Interviewer: The target is the HicB-like antitoxin of toxin-antitoxin system domain-containing protein from Oscillospiraceae, possibly just one domain of it.

Target sequence: MKLVYPVIFTEDPAGGYMAYVPDLEINTQGEDLAEAIAMARDAMGLVGIDMEDDGKPFPAPSQHVDCPTGGIVSLVDVDLVAYRSS

Starting minibinder: MRKKFEVVVKNKNGKEIRLLFVIYLDDEGRLENAMFTPLTEMKPEYEPLEDEILREAKEKAKEVAKKEGFDVSDEELEKAFKKLLESLFKRLQ

Co-folded model of the target and the binder:
Amino acid sequence: MKLVYPVIFTEDPAGGYMAYVPDLEINTQGEDLAEAIAMARDAMGLVGIDMEDDGKPFPAPSQHVDCPTGGIVSLVDVDLVAYRSS
Amino acid sequence: MRKKFEVVVKNKNGKEIRLLFVIYLDDEGRLENAMFTPLTEMKPEYEPLEDEILREAKEKAKEVAKKEGFDVSDEELEKAFKKLLESLFKRLQ
């Protein structure tokens, strides 16, 4: 019950970062890159628990993602067992 | 704390579009952050619904926060949700 997905981080002109998880269609943000990563991980945990409880299959992580110019792509992981206990 | 809710809107053809929203509130009930994920496949033709989705999302966010005893700022909700929704529809273009 460990999830790993690519996350696309793009800097907002007004400051901060947008975070997008294409495989789960998660949209969130942070005031800096560290917060955006933490928010993406938390959102993956929350959505992942809901999918697990509903008996839904997890999509395979995308091998290729379309990253905007200047964007950052990083793999983000979450352990759903640990997330439920937190 | 996290409070999640669904937003449901219909386009002119009666197609139902569903989205899951989550707001993150601090110990004083201030909006710390937000996220959303569509539950219906999003299409570029749904862009005219953005304002309705924003309105419904703010209304439901205030409702769930109020149940916890908090009055969340309309301006803070608009800033967070509008930023996220604009990013979604920009990607669809």
């Amino acid at each position: 019950m460990k999830l790993v997905y690519p996350v696309i981080f793009t800097e907002d002109p007004a400051g901060g970062y947008m975070a997008y998880v294409p495989d789960l269609e998660i949209n969130t943000q942070g005031e800096d890159l560290a917060e955006a990563i933490a928010m993406a991980r938390d959102a993956m945990g929350l959505v992942g628990i809901d999918m697990e409880d509903d008996g839904k299959p997890f999509p395979a992580p995308s091998q290729h993602v379309d990253c905007p110019t200047g964007g950052i792509v990083s793999l983000v992981d979450v352990d759903l067992v640990a997330y439920r206990s937190s | 704390m996290r409070k999640k809710f669904e937003v449901v809107v219909k386009n002119k053809n009666g197609k139902e579009i569903r989205l899951l929203f989550v707001i993150y509130l601090d110990d004083e009930g201030r909006l710390e952050n937000a996220m959303f994920t569509p539950l219906t496949e999003m299409k570029p033709e749904y862009e005219p619904l953005e304002d309705e989705i924003l309105r419904e999302a703010k209304e439901k966010a205030k409702e769930v926060a109020k149940k916890e005893g908090f009055d969340v700022s309309d301006e803070e909700l608009e800033k967070a949700f509008k930023k996220l929704l604009e990013s979604l529809f920009k990607r669809l273009q």

Designer: All structures and binding effects here are computed predictions, not measurements.

Interviewer: What does the first trial, Leu84→Lys in the binder's second helix, do?

Designer: Predicted binding is far weaker. Leucine rests against the target's Asn27, Thr28 and Gln29. Lysine still reaches them and hydrogen-bonds to Gln29, but binder Asn33 loses its bond to target Glu35. A charge is probably costly in this closely fitted spot.

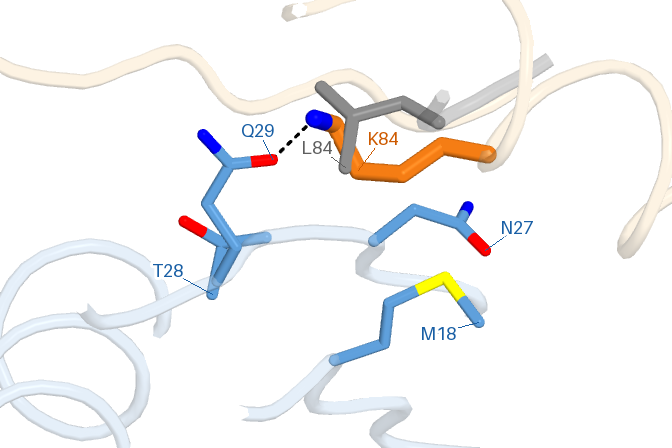
Binder Leu84→Lys near target Met18, Asn27, Thr28 and Gln29, with the old side chain gray, the new one orange and target residues blue. In every panel, a dashed line is a polar contact in that particular model; the discussion ignores those that don't recur across predictions.

Interviewer: And Tyr24→Phe, on the binder's second strand?

Designer: Computed binding is essentially unchanged, so the parent stays. Without the hydroxyl, the hydrogen bond to target Asp42 goes, while the ring keeps touching Met39 and now meets Leu46. That bond seems dispensable, or the new nonpolar contact makes up for it.

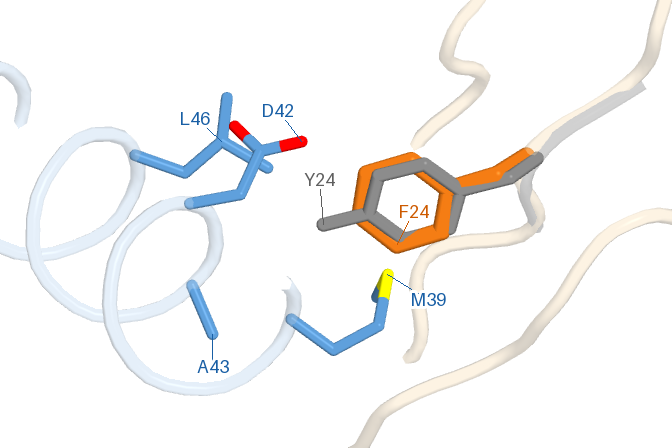
Tyr24→Phe beside target Met39, Asp42, Ala43 and Leu46.

Interviewer: What about Phe36→Tyr, on the third strand?

Designer: Predicted affinity decreases. Both residues lie against target Asn27 and hydrogen-bond to it through their own backbone, including a backbone-to-backbone link like those between paired strands. Since those contacts persist, they don't explain the drop.

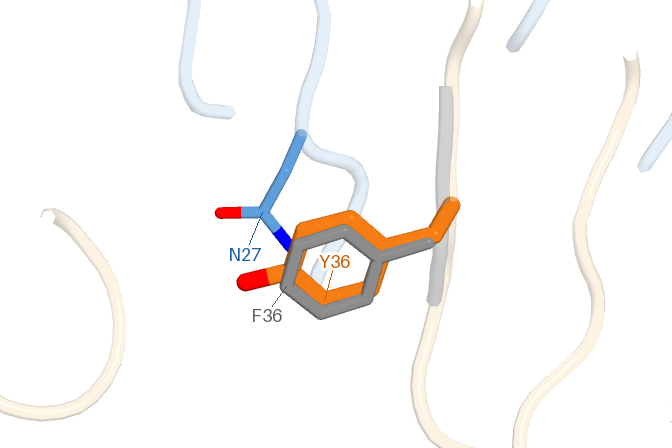
Phe36→Tyr next to target Asn27.

Interviewer: How does Arg91→Lys fare, near the end of the second helix?

Designer: Computed binding goes down. Arginine leans on the target's Tyr20 and hydrogen-bonds to its Asn27; lysine keeps only the Tyr20 contact. Positive charge alone appears insufficient, perhaps because arginine's longer reach and broad guanidinium group let it engage both.

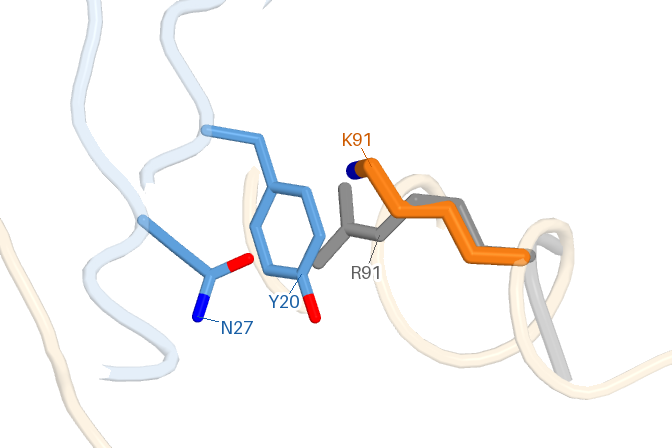
Arg91→Lys with target Tyr20 and Asn27.

Interviewer: And Arg91→Tyr?

Designer: That variant is inferior to the parent by the score. The ring touches target Ile8 and Pro68 as well as Tyr20, but makes no bond to Asn27. Both replacements lose that bond, which suggests it matters more than the extra nonpolar contact.

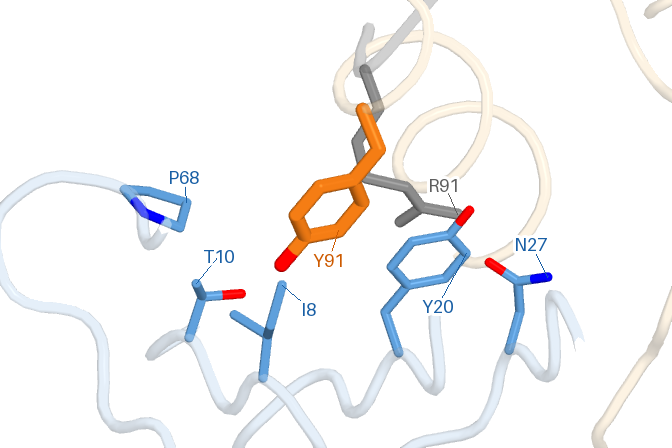
Arg91→Tyr among target Ile8, Thr10, Tyr20, Asn27 and Pro68.

Interviewer: What happens with Met35→Tyr, on the binder's third strand?

Designer: It is predicted to bind much more weakly. Methionine sits against Thr28 on a target strand and Ala43 on a target helix. Tyrosine retains both and adds Leu46, so lost contacts aren't the explanation. A rigid, hydroxyl-tipped ring may fit poorly where a flexible nonpolar chain can adapt.

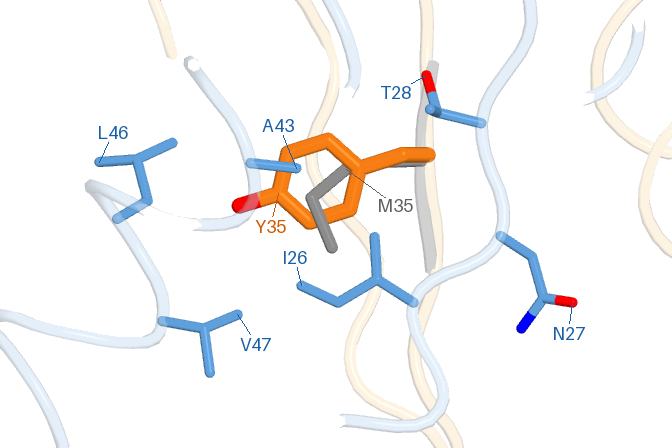
Met35→Tyr surrounded by target Ile26, Thr28, Ala43, Leu46 and Val47.

Interviewer: What does Glu50→Leu do in the binder's first helix?

Designer: Predicted affinity increases, and this becomes the parent. Neither side chain has a lasting contact with the target, so the interface doesn't account for the gain. Leucine might steady the binder's own fold, but that is conjecture.

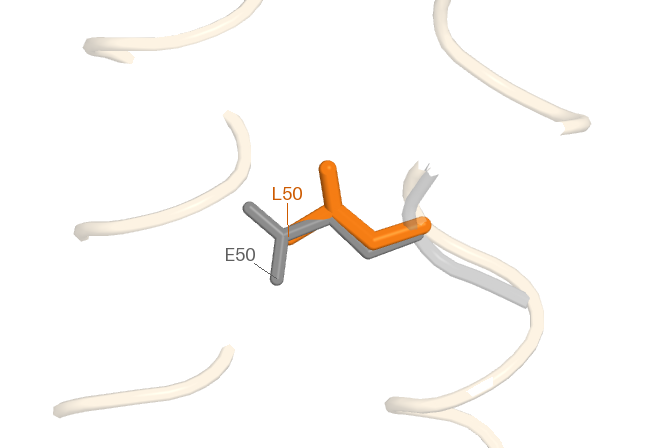
Glu50→Leu, with no target residue close enough to draw.

Interviewer: Next is Asn33→Lys, on the third strand.

Designer: Computed binding goes down sharply. Asparagine hydrogen-bonds to the backbone and side chain of target Gln29, and to Glu35, while touching Met39. Lysine forms a salt bridge with Glu35 and stays by Met39, but lets go of Gln29. The charge pair seems a poor substitute for a short amide that can both donate and accept hydrogen bonds.

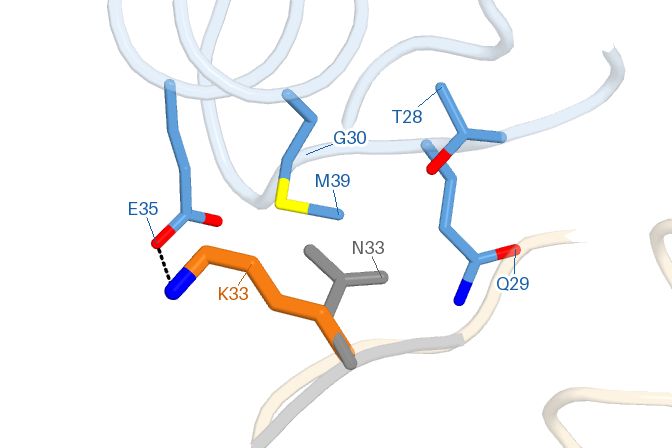
Asn33→Lys near target Thr28, Gln29, Gly30, Glu35 and Met39.

Interviewer: How about Leu20→Ile on the binder's second strand, together with Asp27→Glu in a loop?

Designer: The pair is superior by the score, and both substitutions carry forward. Leu20 only grazes target Asp50, and neither new residue holds a consistent target contact. Binder Thr37 trades its hydrogen bonds to the backbone of target Leu24 and Glu25 for a close fit against Glu25. That doesn't clearly explain the gain, and neither substitution can be credited alone.

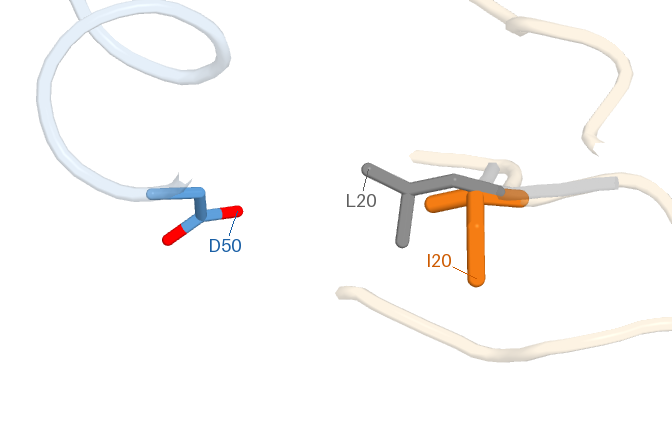
Leu20→Ile near target Asp50.

Interviewer: What comes of Phe36→Met with Lys83→Leu, in the second helix?

Designer: Predicted binding is weaker. Met36 preserves the contacts with target Asn27. Leu83 still touches target Met18, but gives up lysine's salt bridge to Asp12 and hydrogen bond to the Gly15 backbone. Those losses are a plausible cause, though position 36 has already proved sensitive without any change in contacts.

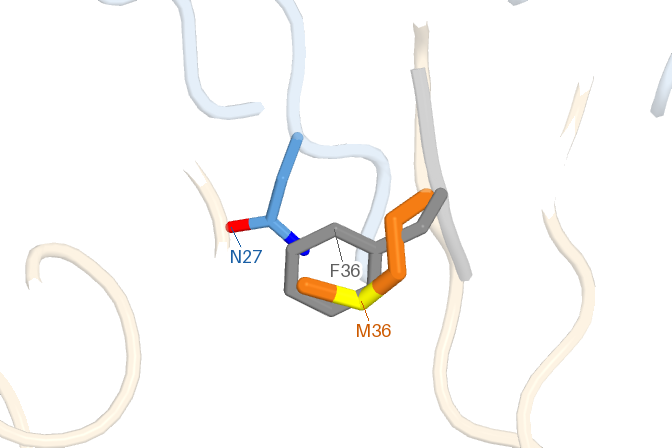
Phe36→Met alongside target Asn27.

Interviewer: And Asn33→Tyr?

Designer: Predicted affinity decreases steeply. Tyrosine hydrogen-bonds to target Glu35 and touches Met39, but loses Gln29 altogether, and binder Tyr24 no longer rests against target Asp42. As with lysine, holding Glu35 without Gln29 appears inadequate.

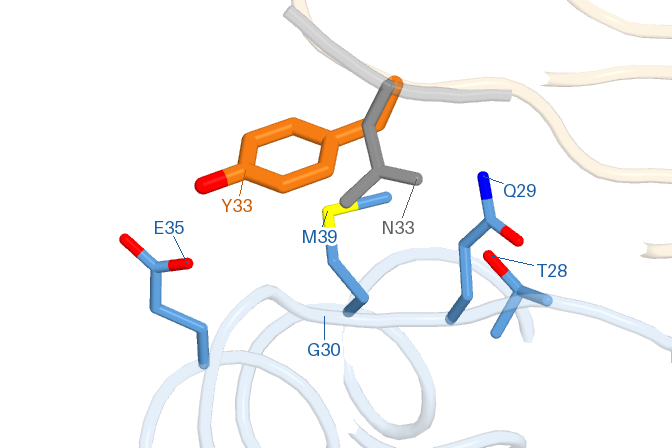
Asn33→Tyr with target Thr28, Gln29, Gly30, Glu35 and Met39.

Interviewer: What is the effect of Ala80→Met, in the binder's second helix?

Designer: The variant is predicted to bind more tightly and becomes the parent. Alanine makes no sustained target contact, whereas methionine reaches Gln29. Binder Lys83 also settles against Gln29, losing its salt bridge to target Asp12, and binder Ser87 meets target Met18. Asn33 sits less snugly against Gln29 but still hydrogen-bonds to it. The longer side chain probably fills unused space there.

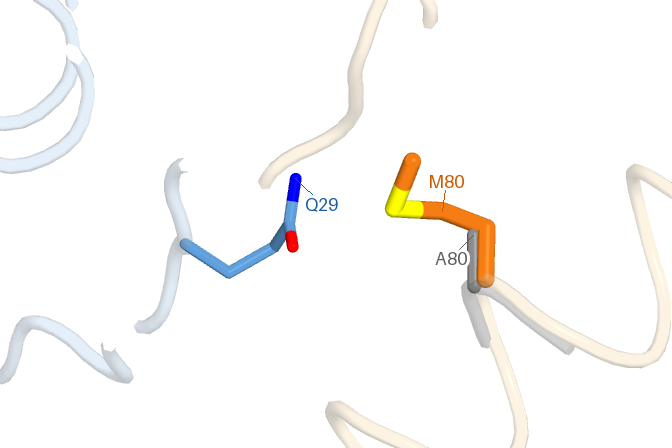
Ala80→Met beside target Gln29.

Interviewer: How does Thr37→His, on the third strand, compare?

Designer: Computed binding holds about level, and the parent is retained. Threonine touches target Glu25 and Ile26; histidine touches Ile26 and Val47. Binder Met35 gains contact with Ile26, while Lys83 and Ser87 lose theirs with target Gly15 and Met18, respectively. These exchanges may roughly cancel.

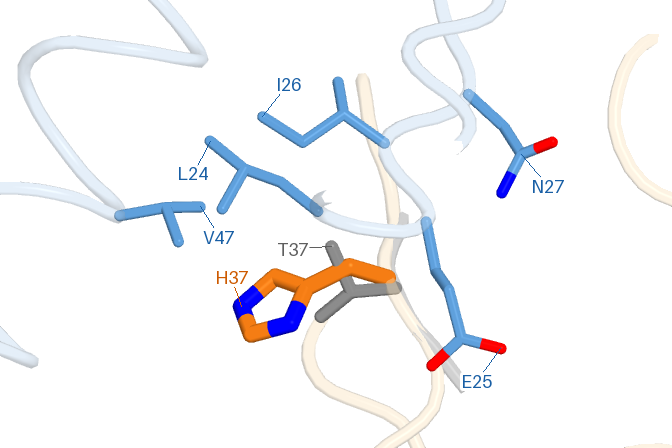
Thr37→His among target Leu24, Glu25, Ile26, Asn27 and Val47.

Interviewer: What about Met80→Ala plus Leu88→Phe, both in the second helix?

Designer: Computed binding goes down. Alanine hardly reaches target Gln29, and binder Asn33 and Lys83 each lose a hydrogen bond to it, although Lys83 regains its salt bridge with target Asp12. Position 88 just brushes target Asn27 either way. Undoing the earlier methionine gain likely contributes, but phenylalanine's share is unknown.

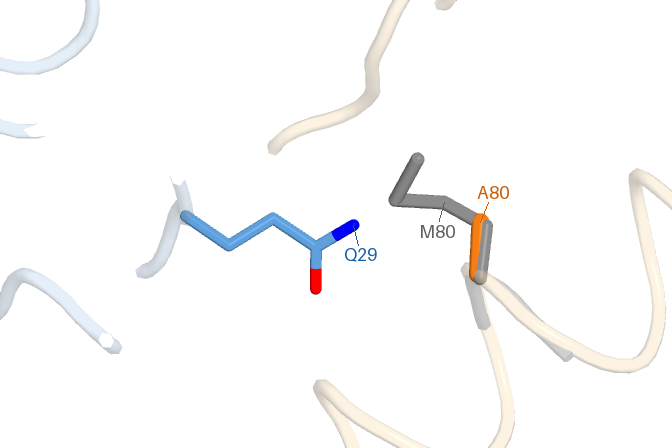
Met80→Ala next to target Gln29.

Interviewer: And Arg2→Lys, on the binder's first strand, with Thr37→Ser?

Designer: Predicted affinity is about the same, so neither is adopted. Lysine reproduces arginine's salt bridge to target Asp42, contact with Leu46 and hydrogen bond to Tyr83. Serine swaps threonine's fit against target Glu25 and Ile26 for hydrogen bonds to the backbone of Leu24 and Glu25. Both look tolerated, unless opposing effects cancel.

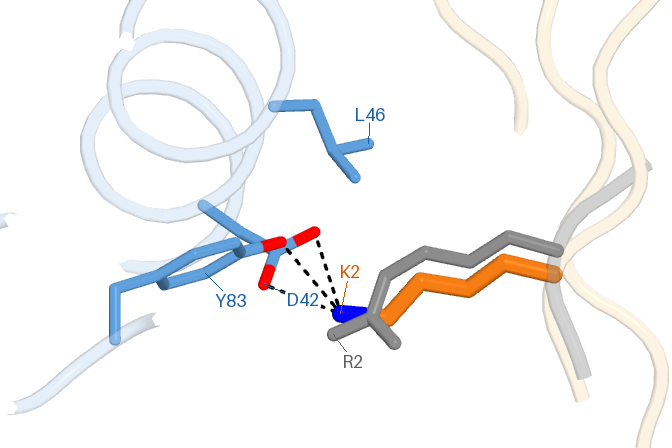
Arg2→Lys with target Asp42, Leu46 and Tyr83.

Interviewer: What does Asn33→Val do?

Designer: Predicted binding is much weaker, and the complex has no reliable modelled arrangement, so valine's contacts can't be read. Its side chain cannot form asparagine's hydrogen bonds to target Gln29 and Glu35, which is a likely reason.

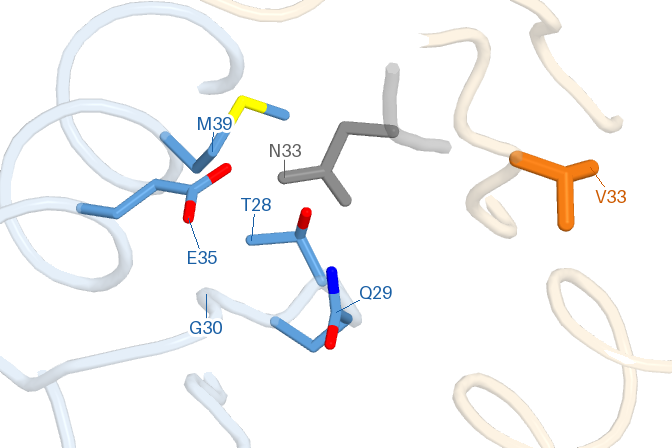
Asn33→Val laid onto the parent's pose, near target Thr28, Gln29, Gly30, Glu35 and Met39.

Interviewer: And Arg2→Tyr combined with Arg91→Ile?

Designer: The combination is inferior by the score. Tyr2 keeps contact with target Leu46 but loses the Asp42 salt bridge and Tyr83 hydrogen bond. Ile91 stays against target Tyr20 without bonding to Asn27, like the other replacements there. Either loss could contribute, and this trial can't separate them.

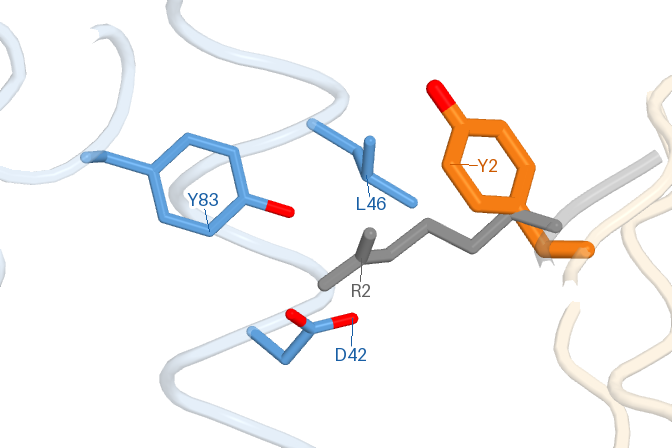
Arg2→Tyr near target Asp42, Leu46 and Tyr83.

Interviewer: Which design is best overall?

Designer: The one carrying Leu20→Ile, Asp27→Glu, Glu50→Leu and Ala80→Met. Its predicted binding is far stronger than the starting design's, with a confidently modelled interface, although only Met80 among the new residues steadily touches the target.

Final sequence: MRKKFEVVVKNKNGKEIRLIFVIYLDEEGRLENAMFTPLTEMKPEYEPLLDEILREAKEKAKEVAKKEGFDVSDEELEKMFKKLLESLFKRLQ

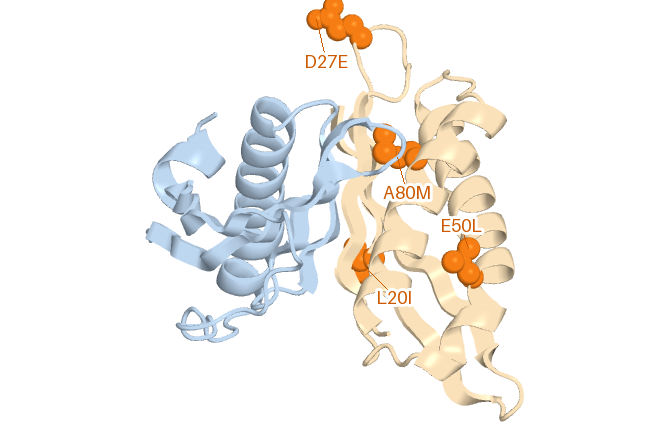
The whole final complex, with the target pale blue, the binder pale orange and side chains that differ from the start as orange spheres.

Interviewer: So what does this target want from a binder?

Designer: The predictions favor a binder strand, residues 33 to 38, running along the target's Glu25 to Gln29, with backbone hydrogen bonds from positions 34 and 36. Position 33 wants asparagine, linking target Gln29 and Glu35; lysine, tyrosine and valine all cost heavily. Flexible methionine is favored over tyrosine at 35, and phenylalanine over tyrosine at 36. Position 37 seems more forgiving.

From the binder's second helix, they favor methionine at 80 and leucine at 84 around target Gln29, and arginine at 91 to engage Tyr20 and Asn27. Lysine at 83 is probably worth keeping, though it is never changed alone.

Facing the target's helix, an aromatic ring at binder position 24 covers Met39, with its hydroxyl optional. A positive residue at 2 pairs with target Asp42, and binder Lys4 pairs with Asp50, though its importance is untested.

The predictions argue against putting a charge at 84, or giving up the hydrogen bonds at 33 and 91 for a new salt bridge or more nonpolar contact. They also favor looking beyond the interface, since some computed gains come from residues with no lasting hold on the target.